# Designing a minibinder against a BTB domain-containing protein

The target is a BTB domain-containing protein from the Pentapetalae, a group of flowering plants. The sequence used here may be just one domain of it.

Target sequence: MYTNAVTVATVPVLLDVLMAADKFEVASCMRHCSRVLRNMHMTHKSALLYPELPSSVLMAKAVQPLTDTAKQFLAARYKDITKF

The site combines an N-terminal loop with a largely hydrophobic helical surface. The binder has 77 residues and presents a β-sheet to it.

Starting design: SPEYRIVKYKTKQISKDEYELDLLLNNETKIRRILVRHFKGRFIGIAPITINGKNYFLIVIFDKNGRIIKAFLLPIN

Predicted structure:
Amino acid sequence: MYTNAVTVATVPVLLDVLMAADKFEVASCMRHCSRVLRNMHMTHKSALLYPELPSSVLMAKAVQPLTDTAKQFLAARYKDITKF
Amino acid sequence: SPEYRIVKYKTKQISKDEYELDLLLNNETKIRRILVRHFKGRFIGIAPITINGKNYFLIVIFDKNGRIIKAFLLPIN
């Protein structure tokens, strides 16, 4: 059964939507997904996921504030993160 | 306050990687038609929607069997 009230999406779901929006060429959806992700509580795990996005997504102007925020988060908390 | 829910839906395959989704929301009488496209083994529909004067993207995610597994609204600011 589908019990779907409108719900808050999780980080993994929003990343799938962000990547799908890129492939589907829905730029405004990418922008809004990126804004929502940037405003969510950032954790070590989520901050490490954002640099792993496909290069086409990382190069999108709408995504750069998200990845910049993730870089700042990691730099402030984890000096010896070799992948960053 | 009333919540939006998908009351019923049906799909029609229009190409290898595309479905047409017809769906009815609980507070509407008109069927909405959404293009749903394949991505990473699932089908994802992204369509603009206006609810009580506010704009959203309606996101619908199917599994490989044509069942909706997630639907949510992404606010547009």
């Amino acid at each position: 059964m589908y019990t779907n009230a409108v719900t808050v999406a999780t980080v993994p779901v929003l990343l799938d939507v962000l990547m799908a929006a890129d492939k589907f060429e829905v730029a405004s959806c990418m922008r809004h997904c990126s804004r929502v992700l940037r405003n969510m509580h950032m954790t070590h795990k989520s901050a490490l996921l954002y640099p792993e996005l496909p290069s086409s997504v990382l190069m999108a102007k709408a995504v750069q504030p998200l990845t910049d925020t993730a870089k700042q988060f990691l730099a402030a908390r984890y000096k010896d993160i070799t992948k960053f | 306050s009333p919540e939006y829910r998908i009351v019923k839906y049906k799909t029609k395959q229009i190409s290898k990687d595309e479905y047409e989704l017809d769906l009815l929301l609980n507070n509407e009488t008109k069927i909405r038609r959404i293009l749903v496209r394949h991505f990473k083994g699932r089908f994802i529909g992204i369509a603009p929607i206006t609810i009580n004067g506010k704009n959203y993207f309606l996101i619908v995610i199917f599994d490989k069997n044509g069942r909706i597994i997630k639907a949510f609204l992404l606010p547009i600011n």

Binder R37, F39, I44 and I46 gather around target F24. Binder F57 and L74 flank target H32, while binder F72 covers target V13, L14 and V17.

All structures and binding effects here come from computation, not experiment. Every swap is in the binder, and each variant is compared with the baseline, the best design so far.

## Variant 1: I6->K

I6 lies in the binder's N-terminal loop and has no consistent target contact. With lysine, predicted binding is weaker, and the swap is dropped. The variant has no reliable pose, so contacts cannot explain the loss.

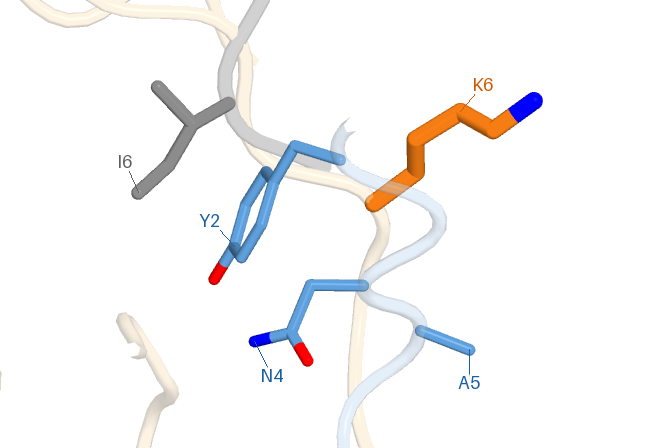
I6->K laid onto the earlier pose near target Y2, N4 and A5, with the old side chain gray, the new one orange and the target blue. Dashes in these pictures mark polar contacts in a single prediction; the text counts only contacts that most of the models share.

## Variant 2: F57->Y

F57, on strand 5, rests against target V26, S28, C29 and H32. The tyrosine variant ranks lower and is set aside. It gains a hydrogen bond to target S28 but loses H32, suggesting that the new bond does not repay the lost packing.

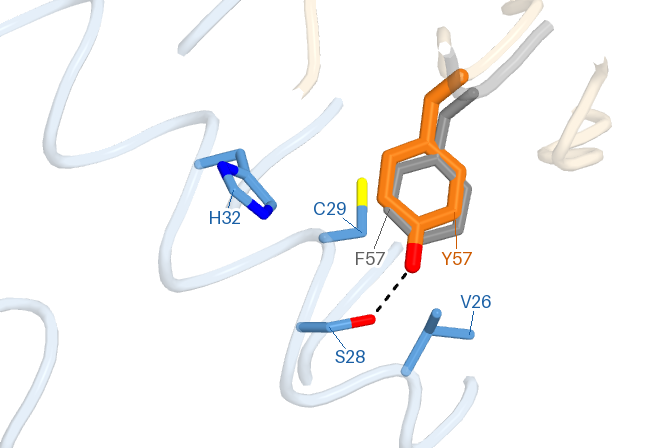
F57->Y with target V26, S28, C29 and H32.

## Variant 3: R5->F

Loop residue R5 only grazes target N4 and A5. Predicted binding is much weaker with phenylalanine, so arginine stays. No dependable pose emerges, and the old, light contacts do not account for so large a drop.

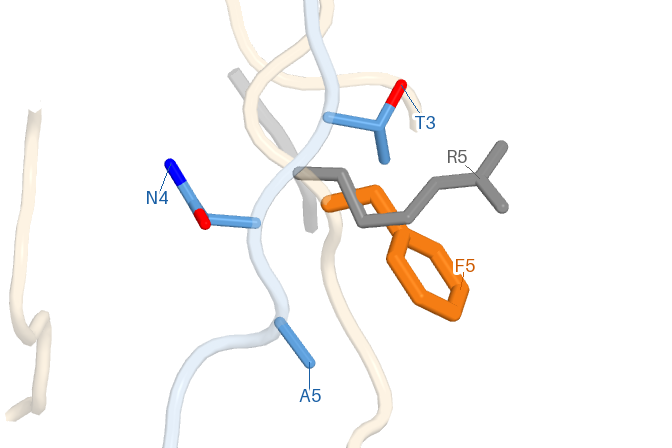
R5->F with target T3, N4 and A5.

## Variant 4: F39->I, K40->W, A71->F

F39, on strand 3, covers target M19, A20, K23 and F24. Loop residue K40 brushes target M19, and A71, on strand 6, brushes target A5 and T7.

This variant ranks far lower, has no trustworthy pose and is discarded. Losing the broad F39 ring is a plausible cause, but so is the bulk added at the other two positions.

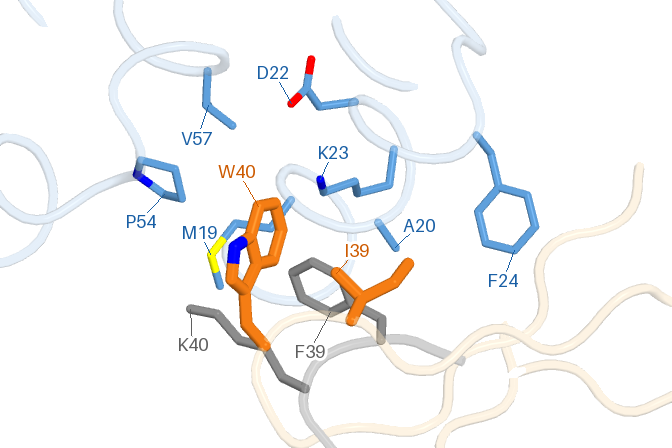
F39->I and K40->W with target M19, A20, K23, F24 and neighbors.

## Variant 5: R5->F, F39->Y, L74->Y

R5 grazes the target's loop, F39 covers the patch around target F24, and L74, on strand 6, contacts target H32, C33 and V36.

Predicted binding is much weaker, the pose is uncertain, and the baseline stands. R5->F causes a large drop alone, so this says little about either tyrosine.

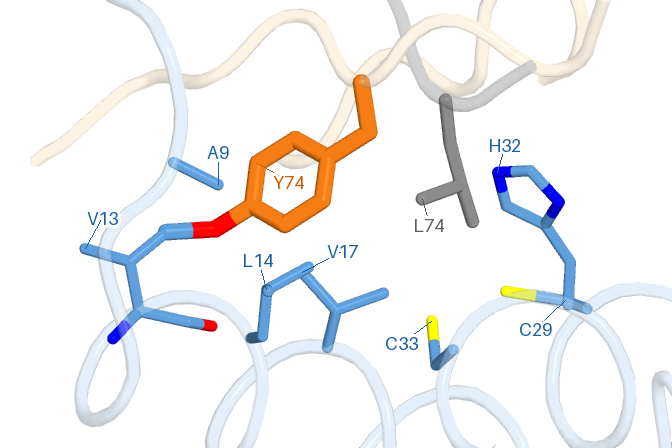
L74->Y with target L14, V17, H32, C33 and neighbors.

## Variant 6: R37->I

R37, on strand 3, leans on target F24. Isoleucine ranks far lower and is rejected, with no reliable pose to inspect. Arginine's long, flat-ended side chain may lie against the aromatic ring in a way a short, branched one cannot.

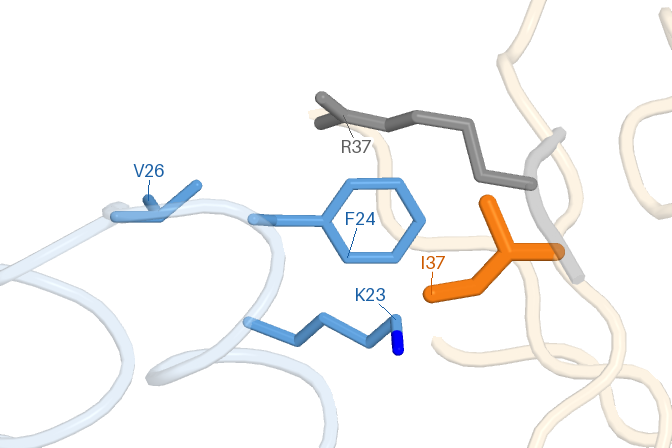
R37->I with target K23, F24 and V26.

## Variant 7: R37->K, F57->L, F72->I

R37 meets target F24, and F57 the patch around target C29. F72, on strand 6, spans target A9, V13, L14 and V17.

The result is much weaker predicted binding and an unresolved pose, so nothing is kept. All three swaps remove a flat group from the interface, which may cost packing, but their effects cannot be separated.

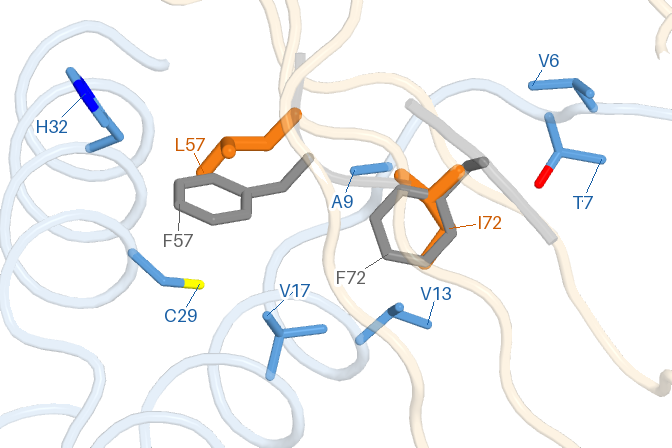
F72->I and F57->L with target A9, V13, V17, C29, H32 and neighbors.

## Variant 8: E28->G

E28, on strand 3, has no regular contact with the target. The glycine variant ranks higher and becomes the baseline.

G28 makes no contact either. Elsewhere, binder A71 gains a backbone hydrogen bond to target T7, and binder I46 leaves target F24. The benefit appears indirect, perhaps a small change in how the sheet sits.

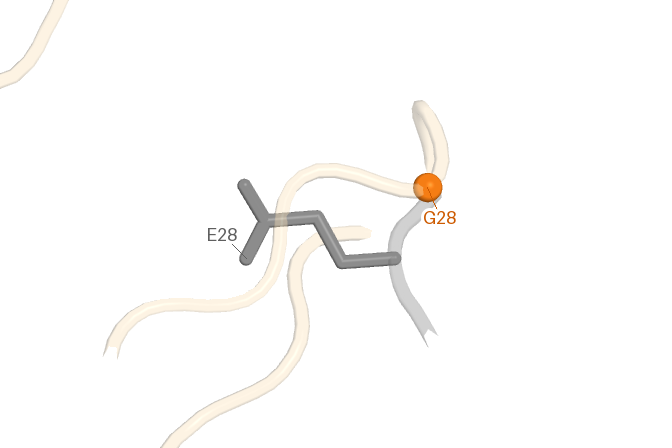
E28->G, with no target residue close enough to draw.

## Variant 9: L74->N

L74 sits against target H32, C33 and V36. With asparagine, predicted binding is much weaker, and leucine is retained.

N74 turns to target A9, touching it and hydrogen bonding to its backbone. Despite some new packing elsewhere, binder I44 loses target F24, binder K70 loses target V13, and the A71 bond to target T7 disappears. The new polar contact seems too little to cover these losses.

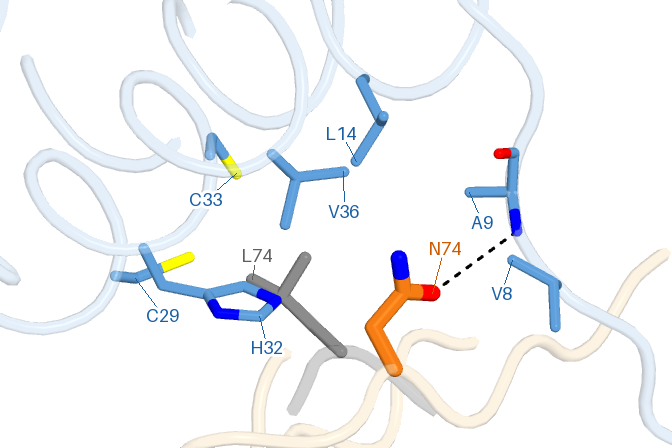
L74->N with target V8, A9, H32, C33, V36 and neighbors.

## Variant 10: S1->I, R5->H, A71->F

S1 has no lasting contact, and R5 skims target N4 to V6. A71 touches target V6 and pairs with the backbone of T7.

The combination ranks lower and is not kept. F71 preserves the T7 pairing but packs against target A5, while binder Y4 and I6 lose their backbone bonds to target V6 and N4. That frayed pairing may explain the drop, though no single swap can be blamed.

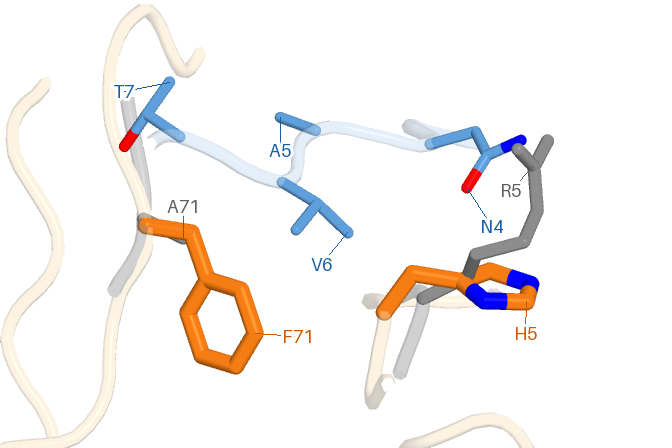
A71->F and R5->H with target N4, A5, V6 and T7.

## Variant 11: R37->I, I46->L, I68->V

R37 contacts target F24, I46 on strand 4 contacts target A21 and C29, and loop residue I68 grazes target T3.

Predicted binding is much weaker, with no credible pose, and the baseline holds. R37->I could be enough to explain this, leaving the two conservative swaps unjudged.

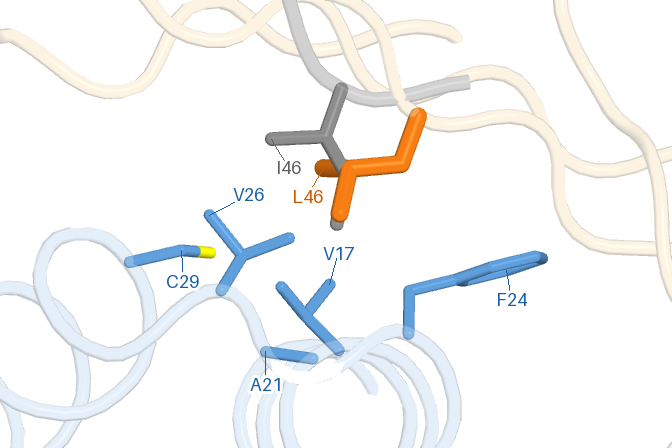
I46->L with target V17, A21, F24, V26 and C29.

## Variant 12: I46->E

I46 lies against target A21 and C29. Glutamate ranks far lower here and is not adopted. The pose is unreliable, but one possibility is that this baseline holds the charge too close to a nonpolar surface.

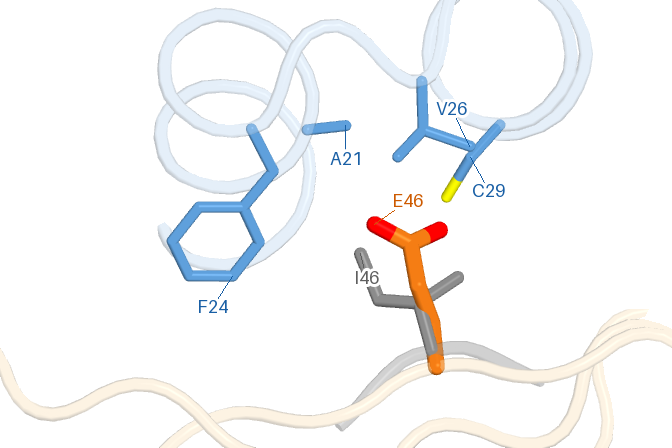
I46->E laid onto the earlier pose near target A21, F24, V26 and C29.

## Variant 13: I6->F, F62->L, L74->N

I6 pairs with the backbone of target N4. F62, on strand 5, has no steady contact, and L74 touches target H32, C33 and V36.

Predicted binding is stronger, and all three swaps enter the baseline. F6 keeps the backbone pairing and adds packing on target T3 and N4, while L62 stays off the target. N74 bonds to the backbone of target A9 and contacts V8, A9 and V36. Binder I46 shifts from target A21 to V17, which binder F57 also reaches.

L74->N alone ranks far lower, so its partners evidently matter. F6 may steady the target's loop, but neither partner is tested separately.

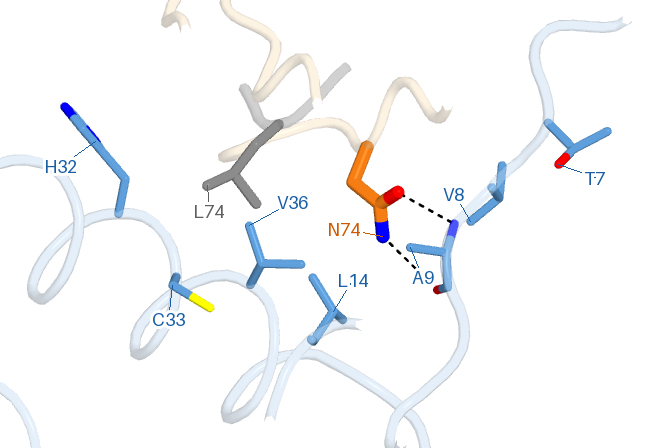
L74->N with target V8, A9, H32, C33, V36 and neighbors.

## Variant 14: R42->K

R42, on strand 4, makes no consistent target contact. Lysine ranks about the same, so arginine remains. K42 also stays clear of the target and keeps the positive charge, which fits the neutral result. Binder Y4 regains contact with target V6, to no evident benefit.

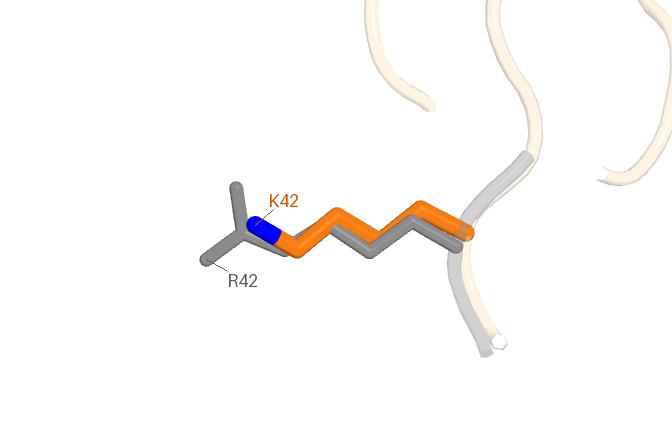
R42->K, with no target residue close enough to draw.

## Variant 15: I46->E

In the current baseline, I46 contacts target V17 and C29. This time predicted binding is stronger, and glutamate is carried forward.

E46 touches only target C29, and binder R42 gains a salt bridge to target D16. The same swap ranks far lower in variant 12, before the changes at binder positions 6, 62 and 74. Those may have reseated the sheet so that it accommodates the charge, with the salt bridge an indirect gain.

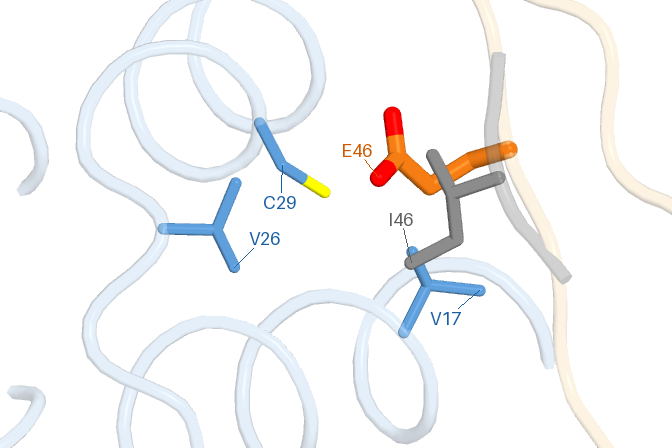
I46->E with target V17, V26 and C29.

## Variant 16: F6->W, L25->A, L73->V

F6 packs against target T3 and N4 and bonds to the N4 backbone. L25, on strand 2, grazes target V6. L73, on strand 6, touches target V6 and pairs with T7.

The variant ranks far lower and is discarded. V73 keeps its contacts and A25 has none, while W6 moves to target Y2 and T3. Backbone bonds to target N4 and V6 give way to bonds with M1 and T3, and binder D63 loses its hydrogen bond to target Y2. The pairing seems to slip into a poorer alignment, though the responsible swap is unclear.

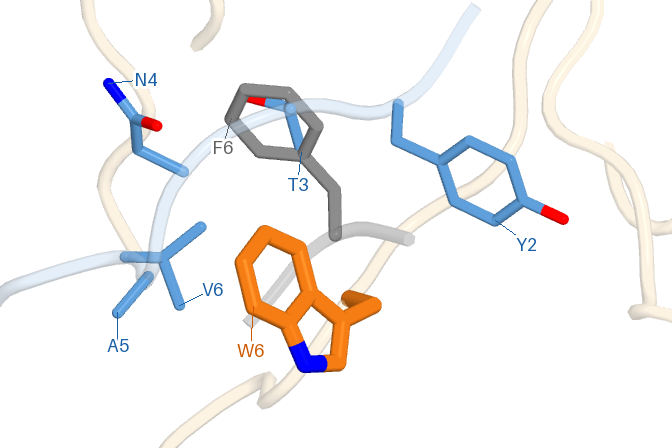
F6->W with target Y2, T3, N4, A5 and V6.

## Variant 17: I69->L

I69, on strand 6, lightly touches target Y2. Predicted binding is essentially unchanged with leucine, and the baseline stays. L69 packs more fully against target Y2, but this peripheral contact apparently adds little.

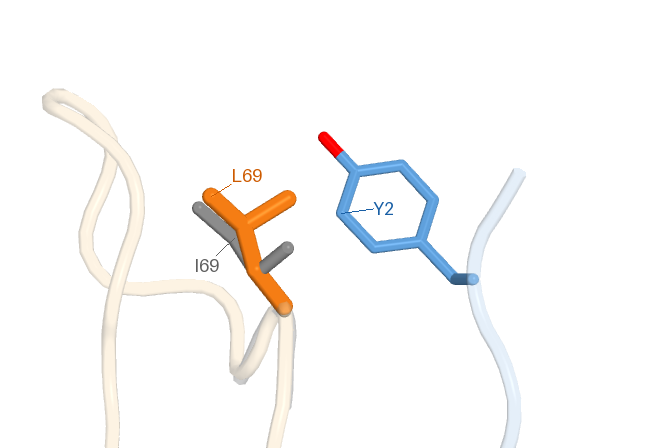
I69->L with target Y2.

## Variant 18: P75->S

P75, on strand 6, just reaches target V36. Serine ranks about level and is not taken up. Its contact is equally faint, which suggests a tolerant position, although binder L73 loses its packing on target V6.

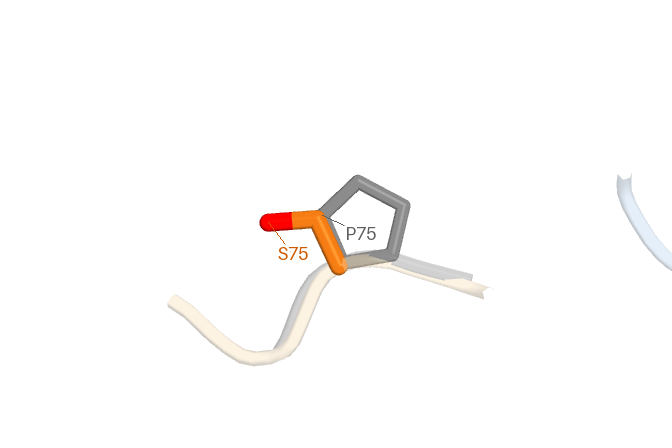
P75->S, with no target residue close enough to draw.

## The final design

The best design is variant 15, carrying I6->F, E28->G, I46->E, F62->L and L74->N. It ranks far higher than the start, and its interface is predicted with confidence.

Final sequence: SPEYRFVKYKTKQISKDEYELDLLLNNGTKIRRILVRHFKGRFIGEAPITINGKNYFLIVILDKNGRIIKAFLNPIN

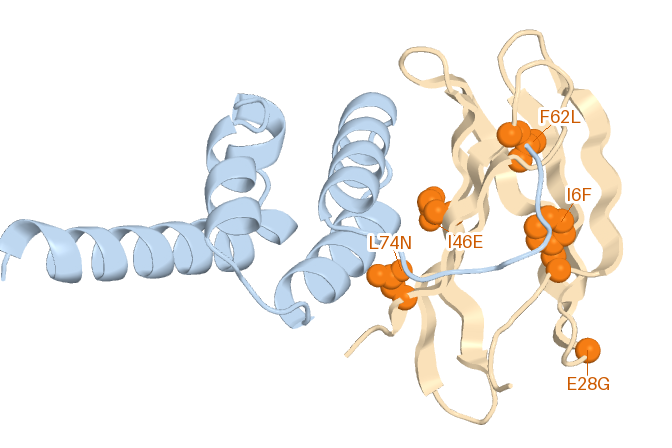
The final complex, with the target pale blue, the binder pale orange and the changed side chains as orange spheres.

## What this target wants from a binder

The predictions favor backbone pairing along the target's N-terminal loop: binder Y4 with target V6, F6 with N4, and A71 and L73 with T7. They also favor keeping flat side chains over the helices. Binder F39 and R37 cover target F24, F72 covers target A9 and V13, and F57 ends up spanning target L14, V17, C29, H32, C33 and V36. Binder I59 adds aliphatic packing on target V17.

Polar contacts complete the modelled interface, with binder N74 bonding to the backbone of target A9, R42 to target D16, and D63 to target Y2. Binder N74 and E46 depend on context: the first is favored only alongside F6 and L62, and the second only once all three are present.

The predictions argue against phenylalanine at binder position 5, lysine at 6, isoleucine at 37 and tyrosine at 57, and against combinations that disturb the backbone pairing. Modest swaps at binder positions 42, 69 and 75 make little computed difference.